Editing a nanobody against a Methanohalophilus TPR repeat protein

The starting design is a nanobody set against a mostly helical patch of a TPR repeat-containing protein from Methanohalophilus, possibly a single domain of it. Every structure here is computed, and the effect of each edit is inferred from those predictions rather than measured.

Target: MEGMAAEKWFQLGFHAEYPEDKIRCYSRVLEVEKDSLIWDNEAIALVWTNKGIAHSDLTEYQEAIRCFDHALELDGNNPDIWYNRGIVYS

Starting design: QVQLQESGGGLVQAGGSLRLSCVASGRTFSDALVVWFRQAPGKERKFVAAIDETGSIEAESVKGRFTISRDNAKNTVHLQMNSLKPEDTAVYYCHSDYSVDGEDYWGKGTQVTVSS

This is the structural model for those sequences.
Amino acid sequence: MEGMAAEKWFQLGFHAEYPEDKIRCYSRVLEVEKDSLIWDNEAIALVWTNKGIAHSDLTEYQEAIRCFDHALELDGNNPDIWYNRGIVYS
Amino acid sequence: QVQLQESGGGLVQAGGSLRLSCVASGRTFSDALVVWFRQAPGKERKFVAAIDETGSIEAESVKGRFTISRDNAKNTVHLQMNSLKPEDTAVYYCHSDYSVDGEDYWGKGTQVTVSS
């Protein structure tokens, strides 16, 4: 059931209009999946990446970098994560 | 089949409070994500608050004023609405996604009107 709950929160966040709501939904996904055996590391890294993008949209660049760094801990060879992190420094 | 019924809407002055309820029949809320949406005339339906077995959130636009909660004994989800503003005027819908059967379930909505 945790995997289903996390998926529902992710979809709510993905479709949310405001970055603040996206962040709260994605944070809920991460809380539900904290020690999950259901979602793999690449899926969790995507949630961190999307949360980071939402923080960047709010010009919360320190928080965005922290989110991207979490994603890289899980999926360190993903060029999209590195790209998004690089944009924040530009 | 799941049916959702909202209640508790009405006319209230700005600064007032209302408490909405959503009661489910046919299936329990115990492992469902229940979401309150609202739709003002001529606008798209917008997220207001959500709750499941793991926790809850309220949309940024209503944070600190609205609180979602669940009473499993009554198979009911509530939306406590405080410090109401004219901008909160809308039809409020209860939604539940029991993705096991792939169906979205919506209530018929309850009108909330906040006069200035």

Numbering runs sequentially along each chain, without an antibody scheme. The binder's L33, in CDR1, lies against target K8 and W9. From CDR2, A50, D52 and I57 gather around the same tryptophan, while in CDR3, D97 makes a backbone hydrogen bond with target K8. The framework joins in: F47 rests on target L12 and D21, and K46 and E60 form salt bridges with target E17 and R24, respectively.

Each new design edits the working design, the best so far, and is compared with it.

Problem. Would the binder be predicted to bind better or worse after I51->L and E58->K, both in CDR2?

Solution. Worse. Binder I51 has no lasting target contact, while E58 makes a backbone hydrogen bond with target R24. The edited binder cannot be placed reliably. A lysine near that arginine may be repelled, but either edit could be responsible.

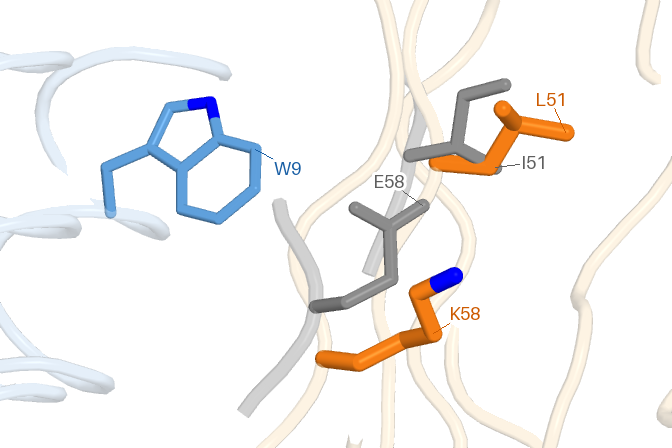
Binder edits I51->L and E58->K with target W9, showing old side chains in gray, new ones in orange and target residues in blue. Throughout, dashed lines are the polar contacts of just the one model drawn; the description keeps to bonds found in a majority of the models.

Problem. Would A50->Y with G55->I be a gain or a loss for predicted binding?

Solution. A large loss. Binder A50 sits against target W9, and G55 only grazes W9 and R28. Both edits add bulk to CDR2, and the model finds no dependable placement, perhaps because the tryptophan leaves little room.

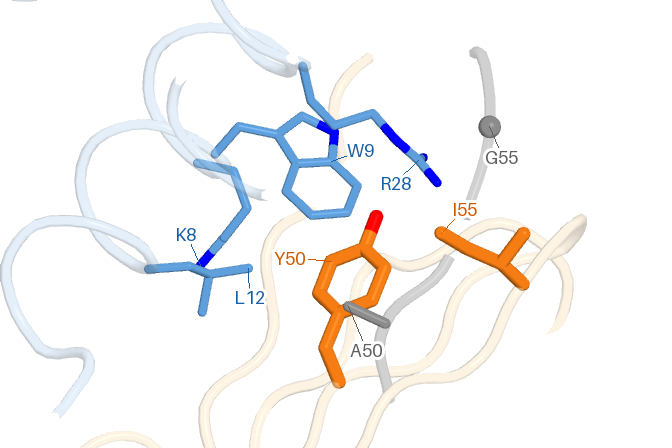
Binder edits A50->Y and G55->I with target K8, W9, L12 and R28.

Problem. True or false: L33->N with A50->I would favor predicted binding.

Solution. False; it strongly disfavors it, and the binder's position becomes uncertain. Both original residues touch target W9. Asparagine offers that ring a polar neighbor in place of leucine, and the branched isoleucine may crowd it.

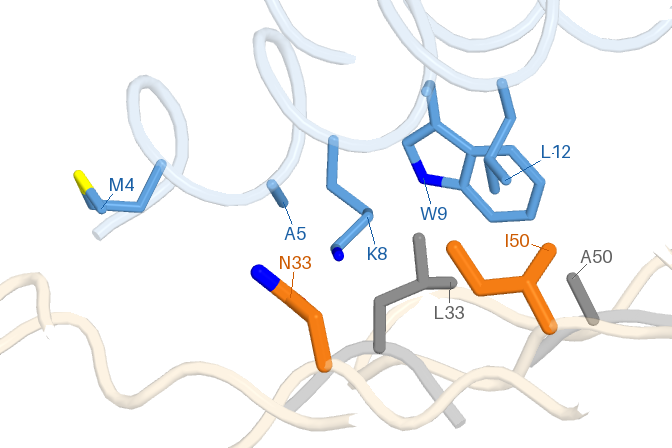
Binder edits L33->N and A50->I with target M4, A5, K8, W9 and L12.

Problem. Should binding be better or worse after L33->R with A50->I?

Solution. Much worse, in the prediction, again without a trustworthy complex. Arginine puts positive charge where leucine meets target K8. A50->I is shared with the previous design and is therefore a suspect, though it is never tested alone.

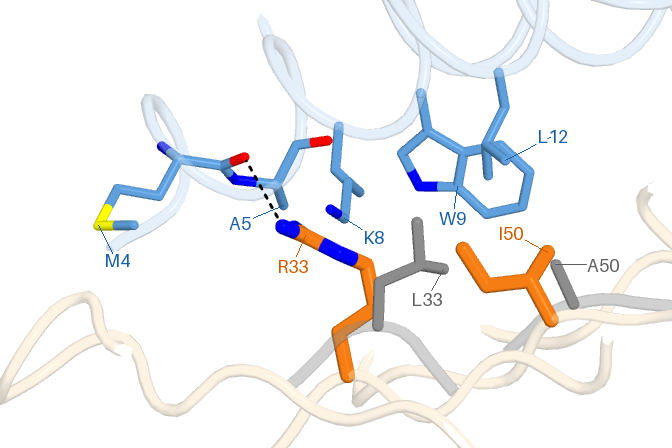
Binder edits L33->R and A50->I with target M4, A5, K8, W9 and L12.

Problem. Is D31->V with D52->T a predicted gain or loss?

Solution. A loss. Binder D31, in CDR1, brushes target M1 and K8, while D52 lies against target W9 and hydrogen bonds to it. Both acids give way to branched, uncharged residues, but with no reliable placement we cannot tell which matters.

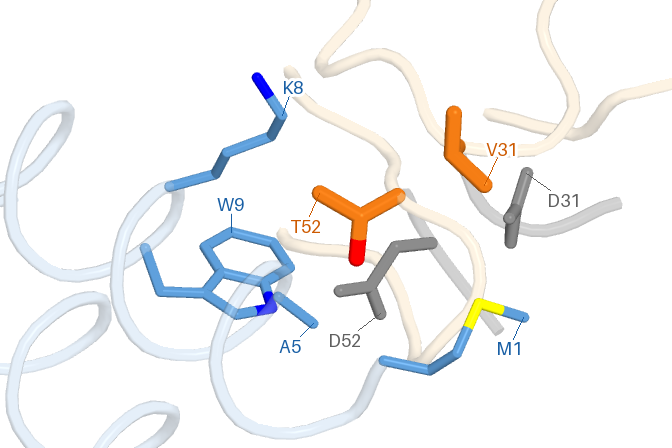
Binder edits D31->V and D52->T with target M1, A5, K8 and W9.

Problem. True or false: D52->N alone would favor binding in the model.

Solution. False; it disfavors it, and the binder has no settled position. Asparagine keeps aspartate's shape but drops the charge and swaps a hydrogen bond acceptor for a donor. That might suit target W9, itself a donor, less well.

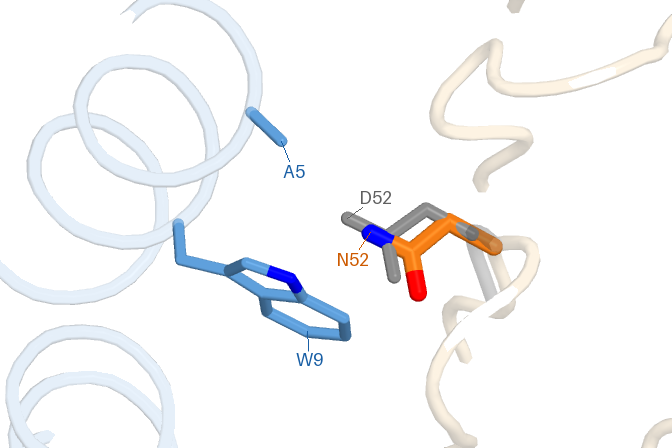
Binder edit D52->N with target A5 and W9.

Problem. Is binding expected to be better or worse after A59->I?

Solution. Neither; it should be similar. Binder A59, in CDR2, skims target D21 and R24, and isoleucine reaches D21 properly. Salt bridges also appear from binder D52 to target R28 and from binder D97 to target K8. Added contacts need not add up to an improvement, and A59 stays.

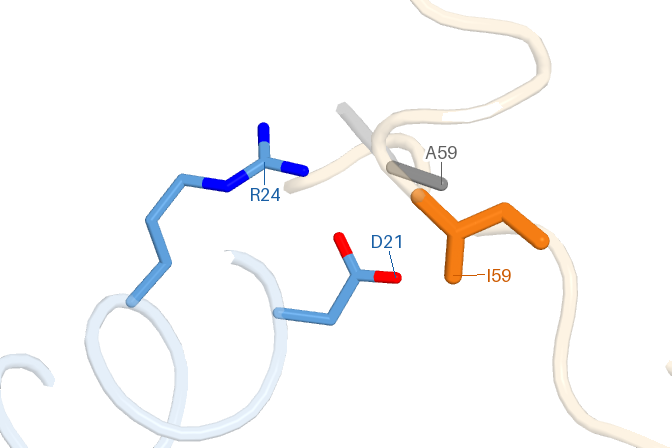
Binder edit A59->I with target D21 and R24.

Problem. Would D52->G be a gain or a loss for computed binding?

Solution. Neither one. Glycine gives up the hydrogen bond and keeps only a glancing contact with target W9. So that bond looks dispensable, and its loss cannot by itself explain the asparagine result. An ill-matched side chain may cost more here than none at all. The working design keeps D52.

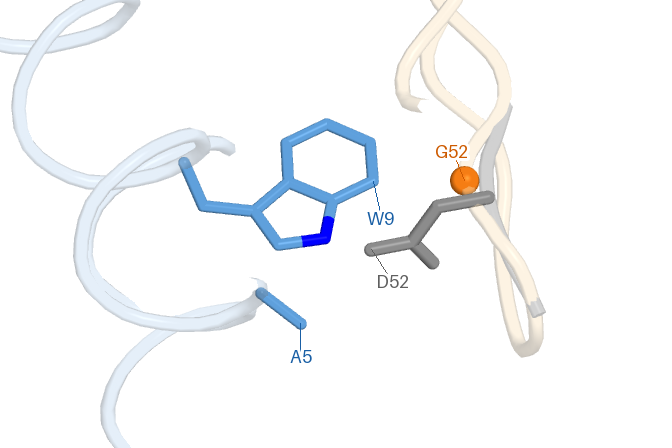
Binder edit D52->G with target A5 and W9.

Problem. True or false: I51->M with D97->F would favor predicted binding.

Solution. True, and both edits enter the working design. Binder F97 trades the backbone hydrogen bond with target K8 for packing against M4 and K8, whose long carbon chains can suit an aromatic ring. Elsewhere, binder F47 reaches target A16 and C25, and binder D52 pairs with target R28, although binder T54 loses its backbone bond to R28. Like the isoleucine before it, M51 makes no steady contact. That points toward F97, but an internal effect of M51 remains possible.

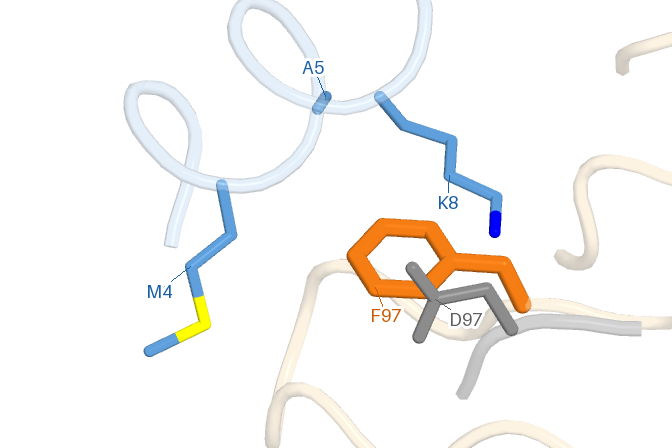
Binder edit D97->F with target M4, A5 and K8, the old binder overlaid on the new pose.

Problem. Would the binder be expected to bind better or worse after F97->E and G102->K in CDR3?

Solution. Worse. Glutamate might seem a natural partner for target K8, yet it hardly reaches it and gives up the ring's contact with M4. Binder K102 loses glycine's light touch on M4. The binder shifts, pulling its F37 off target L12 and its F47 off A16 and C25. This fits a preference for nonpolar contact at 97, though the lysine may share the blame.

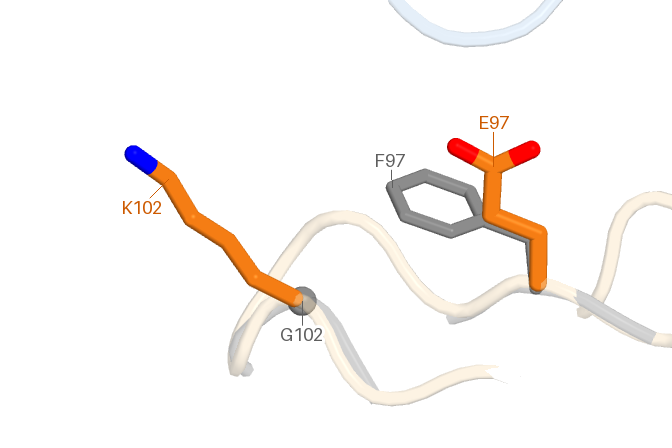
Binder edits F97->E and G102->K, the old binder overlaid on the new pose, with no target residue near enough to draw.

Problem. Does the model see a gain or a loss in L33->W with D101->M?

Solution. Neither one. The larger W33 retains target K8 and W9 and adds L12, but binder V35 loses L12, and F47 loses target A16 and C25. Contacts may simply be traded. In CDR3, D101 only grazes target M1 and M4, and methionine finds no lasting partner. Neither edit is kept.

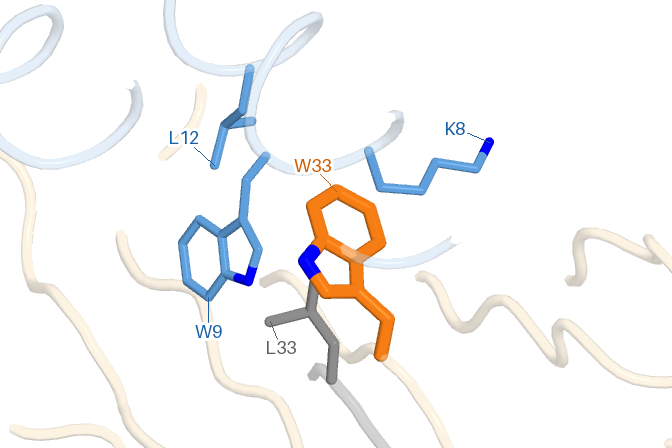
Binder edit L33->W with target K8, W9 and L12.

Problem. True or false: I57->F would favor computed binding.

Solution. False; it is about unchanged. The ring keeps isoleucine's contacts with target W9 and R24 and adds C25, while binder F47 comes away from target A16, D21 and C25. Those changes may cancel, and the working design stays as it is.

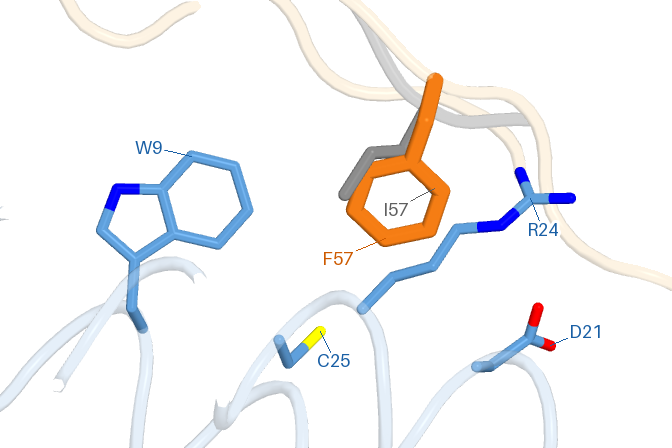
Binder edit I57->F with target W9, D21, R24 and C25.

Problem. Should predicted binding be better or worse after D101->Y?

Solution. Neither; it should be similar. Tyrosine only brushes target M4, much as aspartate did, and a new salt bridge from binder D104 to target K8 brings no clear benefit. Position 101 appears peripheral, and D101 remains.

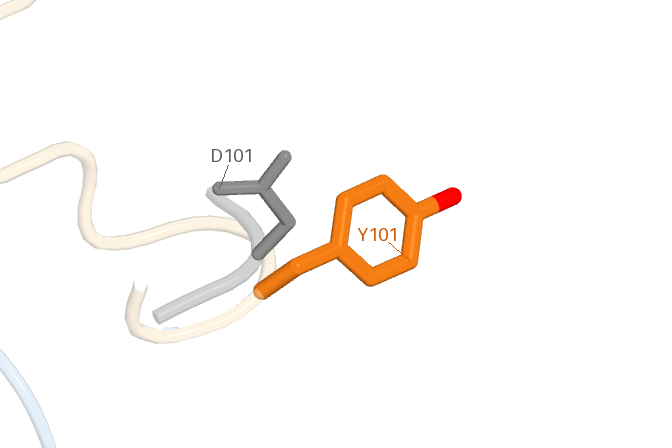
Binder edit D101->Y, with no target residue near enough to draw.

Problem. Would V35->S with A59->K be a predicted gain or loss?

Solution. A heavy loss, with no credible placement. Binder V35, in CDR1, gives target L12 a hydrophobic partner, a role the small, polar serine fills poorly. Lysine at 59 also brings positive charge near target R24. Either could account for the result.

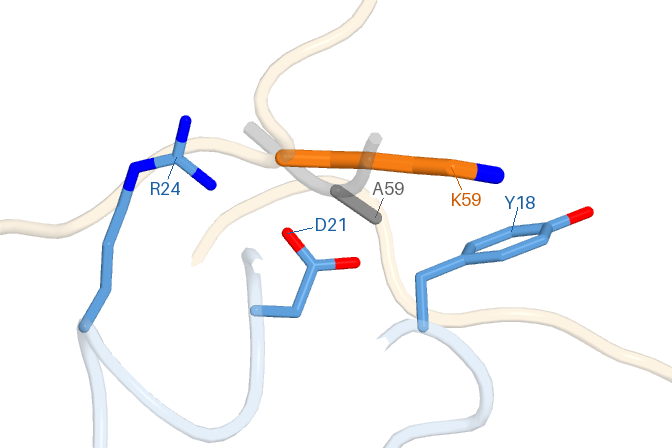
Binder edit A59->K with target Y18, D21 and R24.

Problem. True or false: L33->I would favor binding in the prediction.

Solution. True, and it joins the working design. Isoleucine holds on to target K8 and W9 and adds A5, while binder S99 settles against target M4. Leucine and isoleucine share size and hydrophobicity, so the likely explanation is shape: branching nearer the backbone seems to fit this helix better.

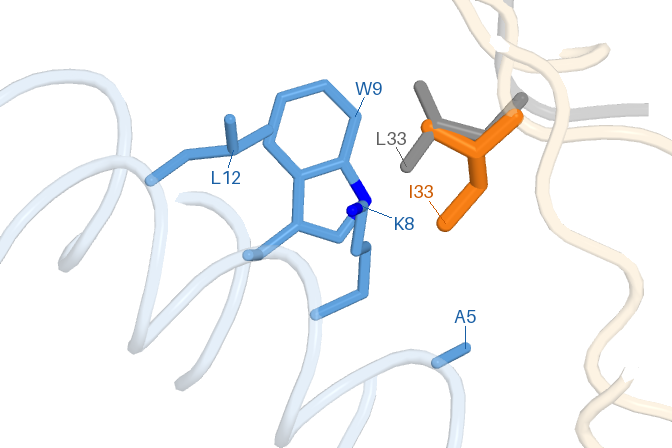
Binder edit L33->I with target A5, K8, W9 and L12.

Problem. Is binding predicted to be better or worse after D52->E and F97->I?

Solution. Far worse, and the complex is no longer modelled with confidence. Binder D52 hydrogen bonds to target W9 and forms a salt bridge with R28, an arrangement the longer glutamate may overshoot. Isoleucine at 97 stays nonpolar but lacks the broad ring that covers target M4 and K8. The two effects cannot be separated.

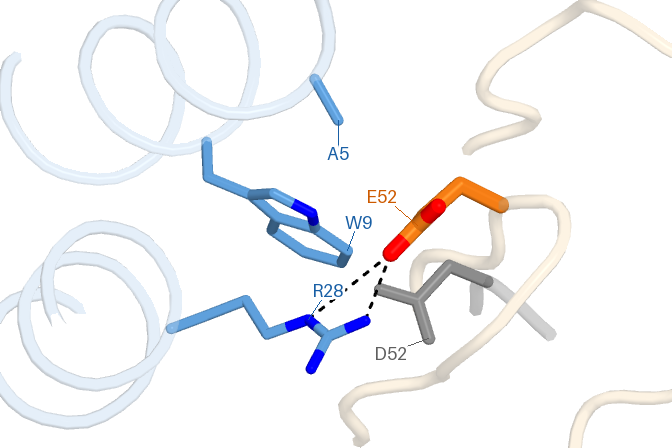
Binder edit D52->E with target A5, W9 and R28.

Problem. Would I57->F with S99->G be a gain or a loss for modelled binding?

Solution. A gain, and both are carried forward. Binder F57 touches target W9, R24 and C25, just as I57 now does. Glycine turns serine's contact with target M4 and A5 into a light brush past M1, M4 and A5. These contacts do not explain the improvement, though glycine may let CDR3 relax. I57->F was neutral earlier, but that was before L33->I, so S99->G cannot take sole credit.

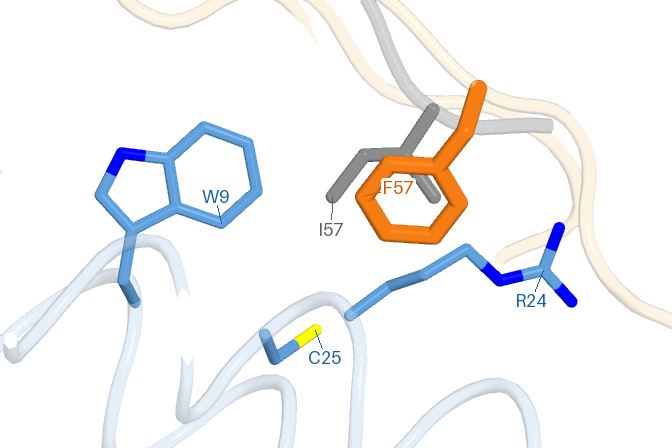
Binder edit I57->F with target W9, R24 and C25.

Problem. True or false: V35->A with G99->F would favor predicted binding.

Solution. False; it strongly disfavors it, leaving the binder's position unresolved. Alanine shortens the side chain that meets target L12, while phenylalanine introduces a ring where glycine passes close to target M1, M4 and A5. A gap at one site or crowding at the other is plausible.

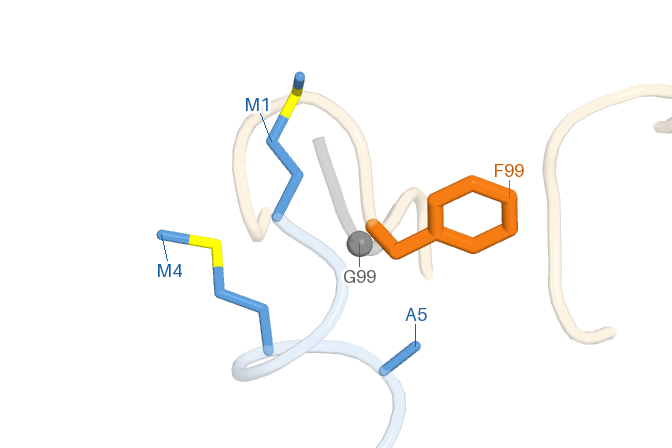
Binder edits V35->A and G99->F with target M1, M4 and A5.

Problem. Would the binder be expected to bind better or worse after E58->N and G99->L?

Solution. Much worse. Binder N58 makes a backbone hydrogen bond with target R24, which E58 by now only grazes, and L99 presses against target A5. The added contacts do not explain the drop. Bulk at 99 is a suspect, as in the previous design, but so is losing the acid at 58.

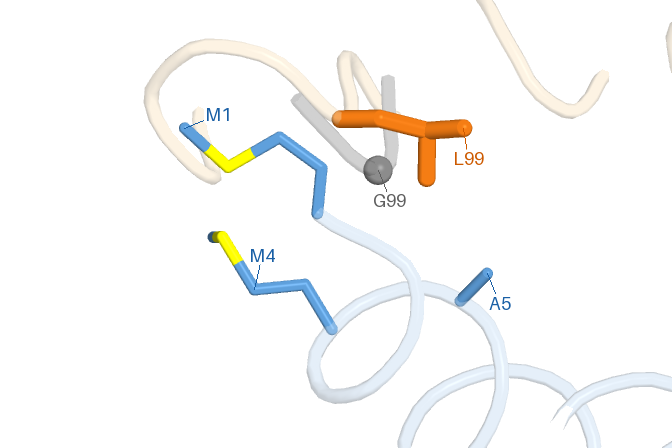
Binder edit G99->L with target M1, M4 and A5.

The best design overall carries L33->I, I51->M, I57->F, D97->F and S99->G. It is predicted to bind far better than the start, with a confidently modelled interface.

Final design: QVQLQESGGGLVQAGGSLRLSCVASGRTFSDAIVVWFRQAPGKERKFVAAMDETGSFEAESVKGRFTISRDNAKNTVHLQMNSLKPEDTAVYYCHSFYGVDGEDYWGKGTQVTVSS

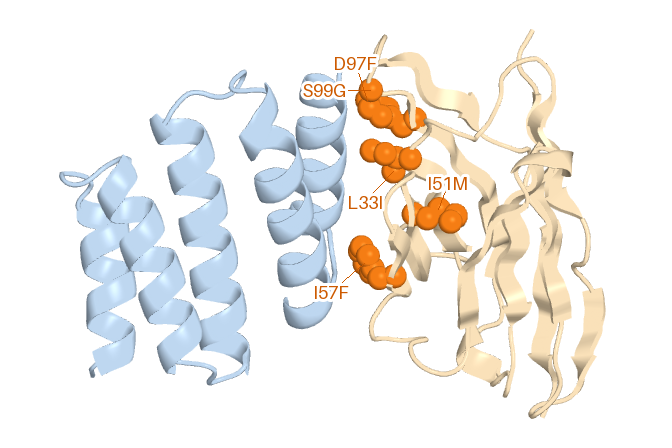
The whole final complex, with the target pale blue, the binder pale orange and side chains that differ from the start as orange spheres.

What does this target want from a binder? The predictions favor nonpolar cover for the helix bearing target M4, A5, K8, W9 and L12. On the binder, that means isoleucine at 33, an aromatic ring at 97, a small A50 against target W9, and V35, F37 and F47 around target L12. Binder F57 spans target W9, R24 and C25, although isoleucine serves there too.

Around this core, the favored design pairs binder K46 with target E17, E60 with R24, and D52 with R28. The K46 and E60 pairs are untested by edits, and position 52 tolerates glycine, though asparagine fares worse. Binder position 101 offers little to gain.

The predictions lean against bulk at binder positions 50 and 99, polar residues at 33, shrinking V35, and lysine near target R24. Each of those warnings comes from paired edits and remains an inference.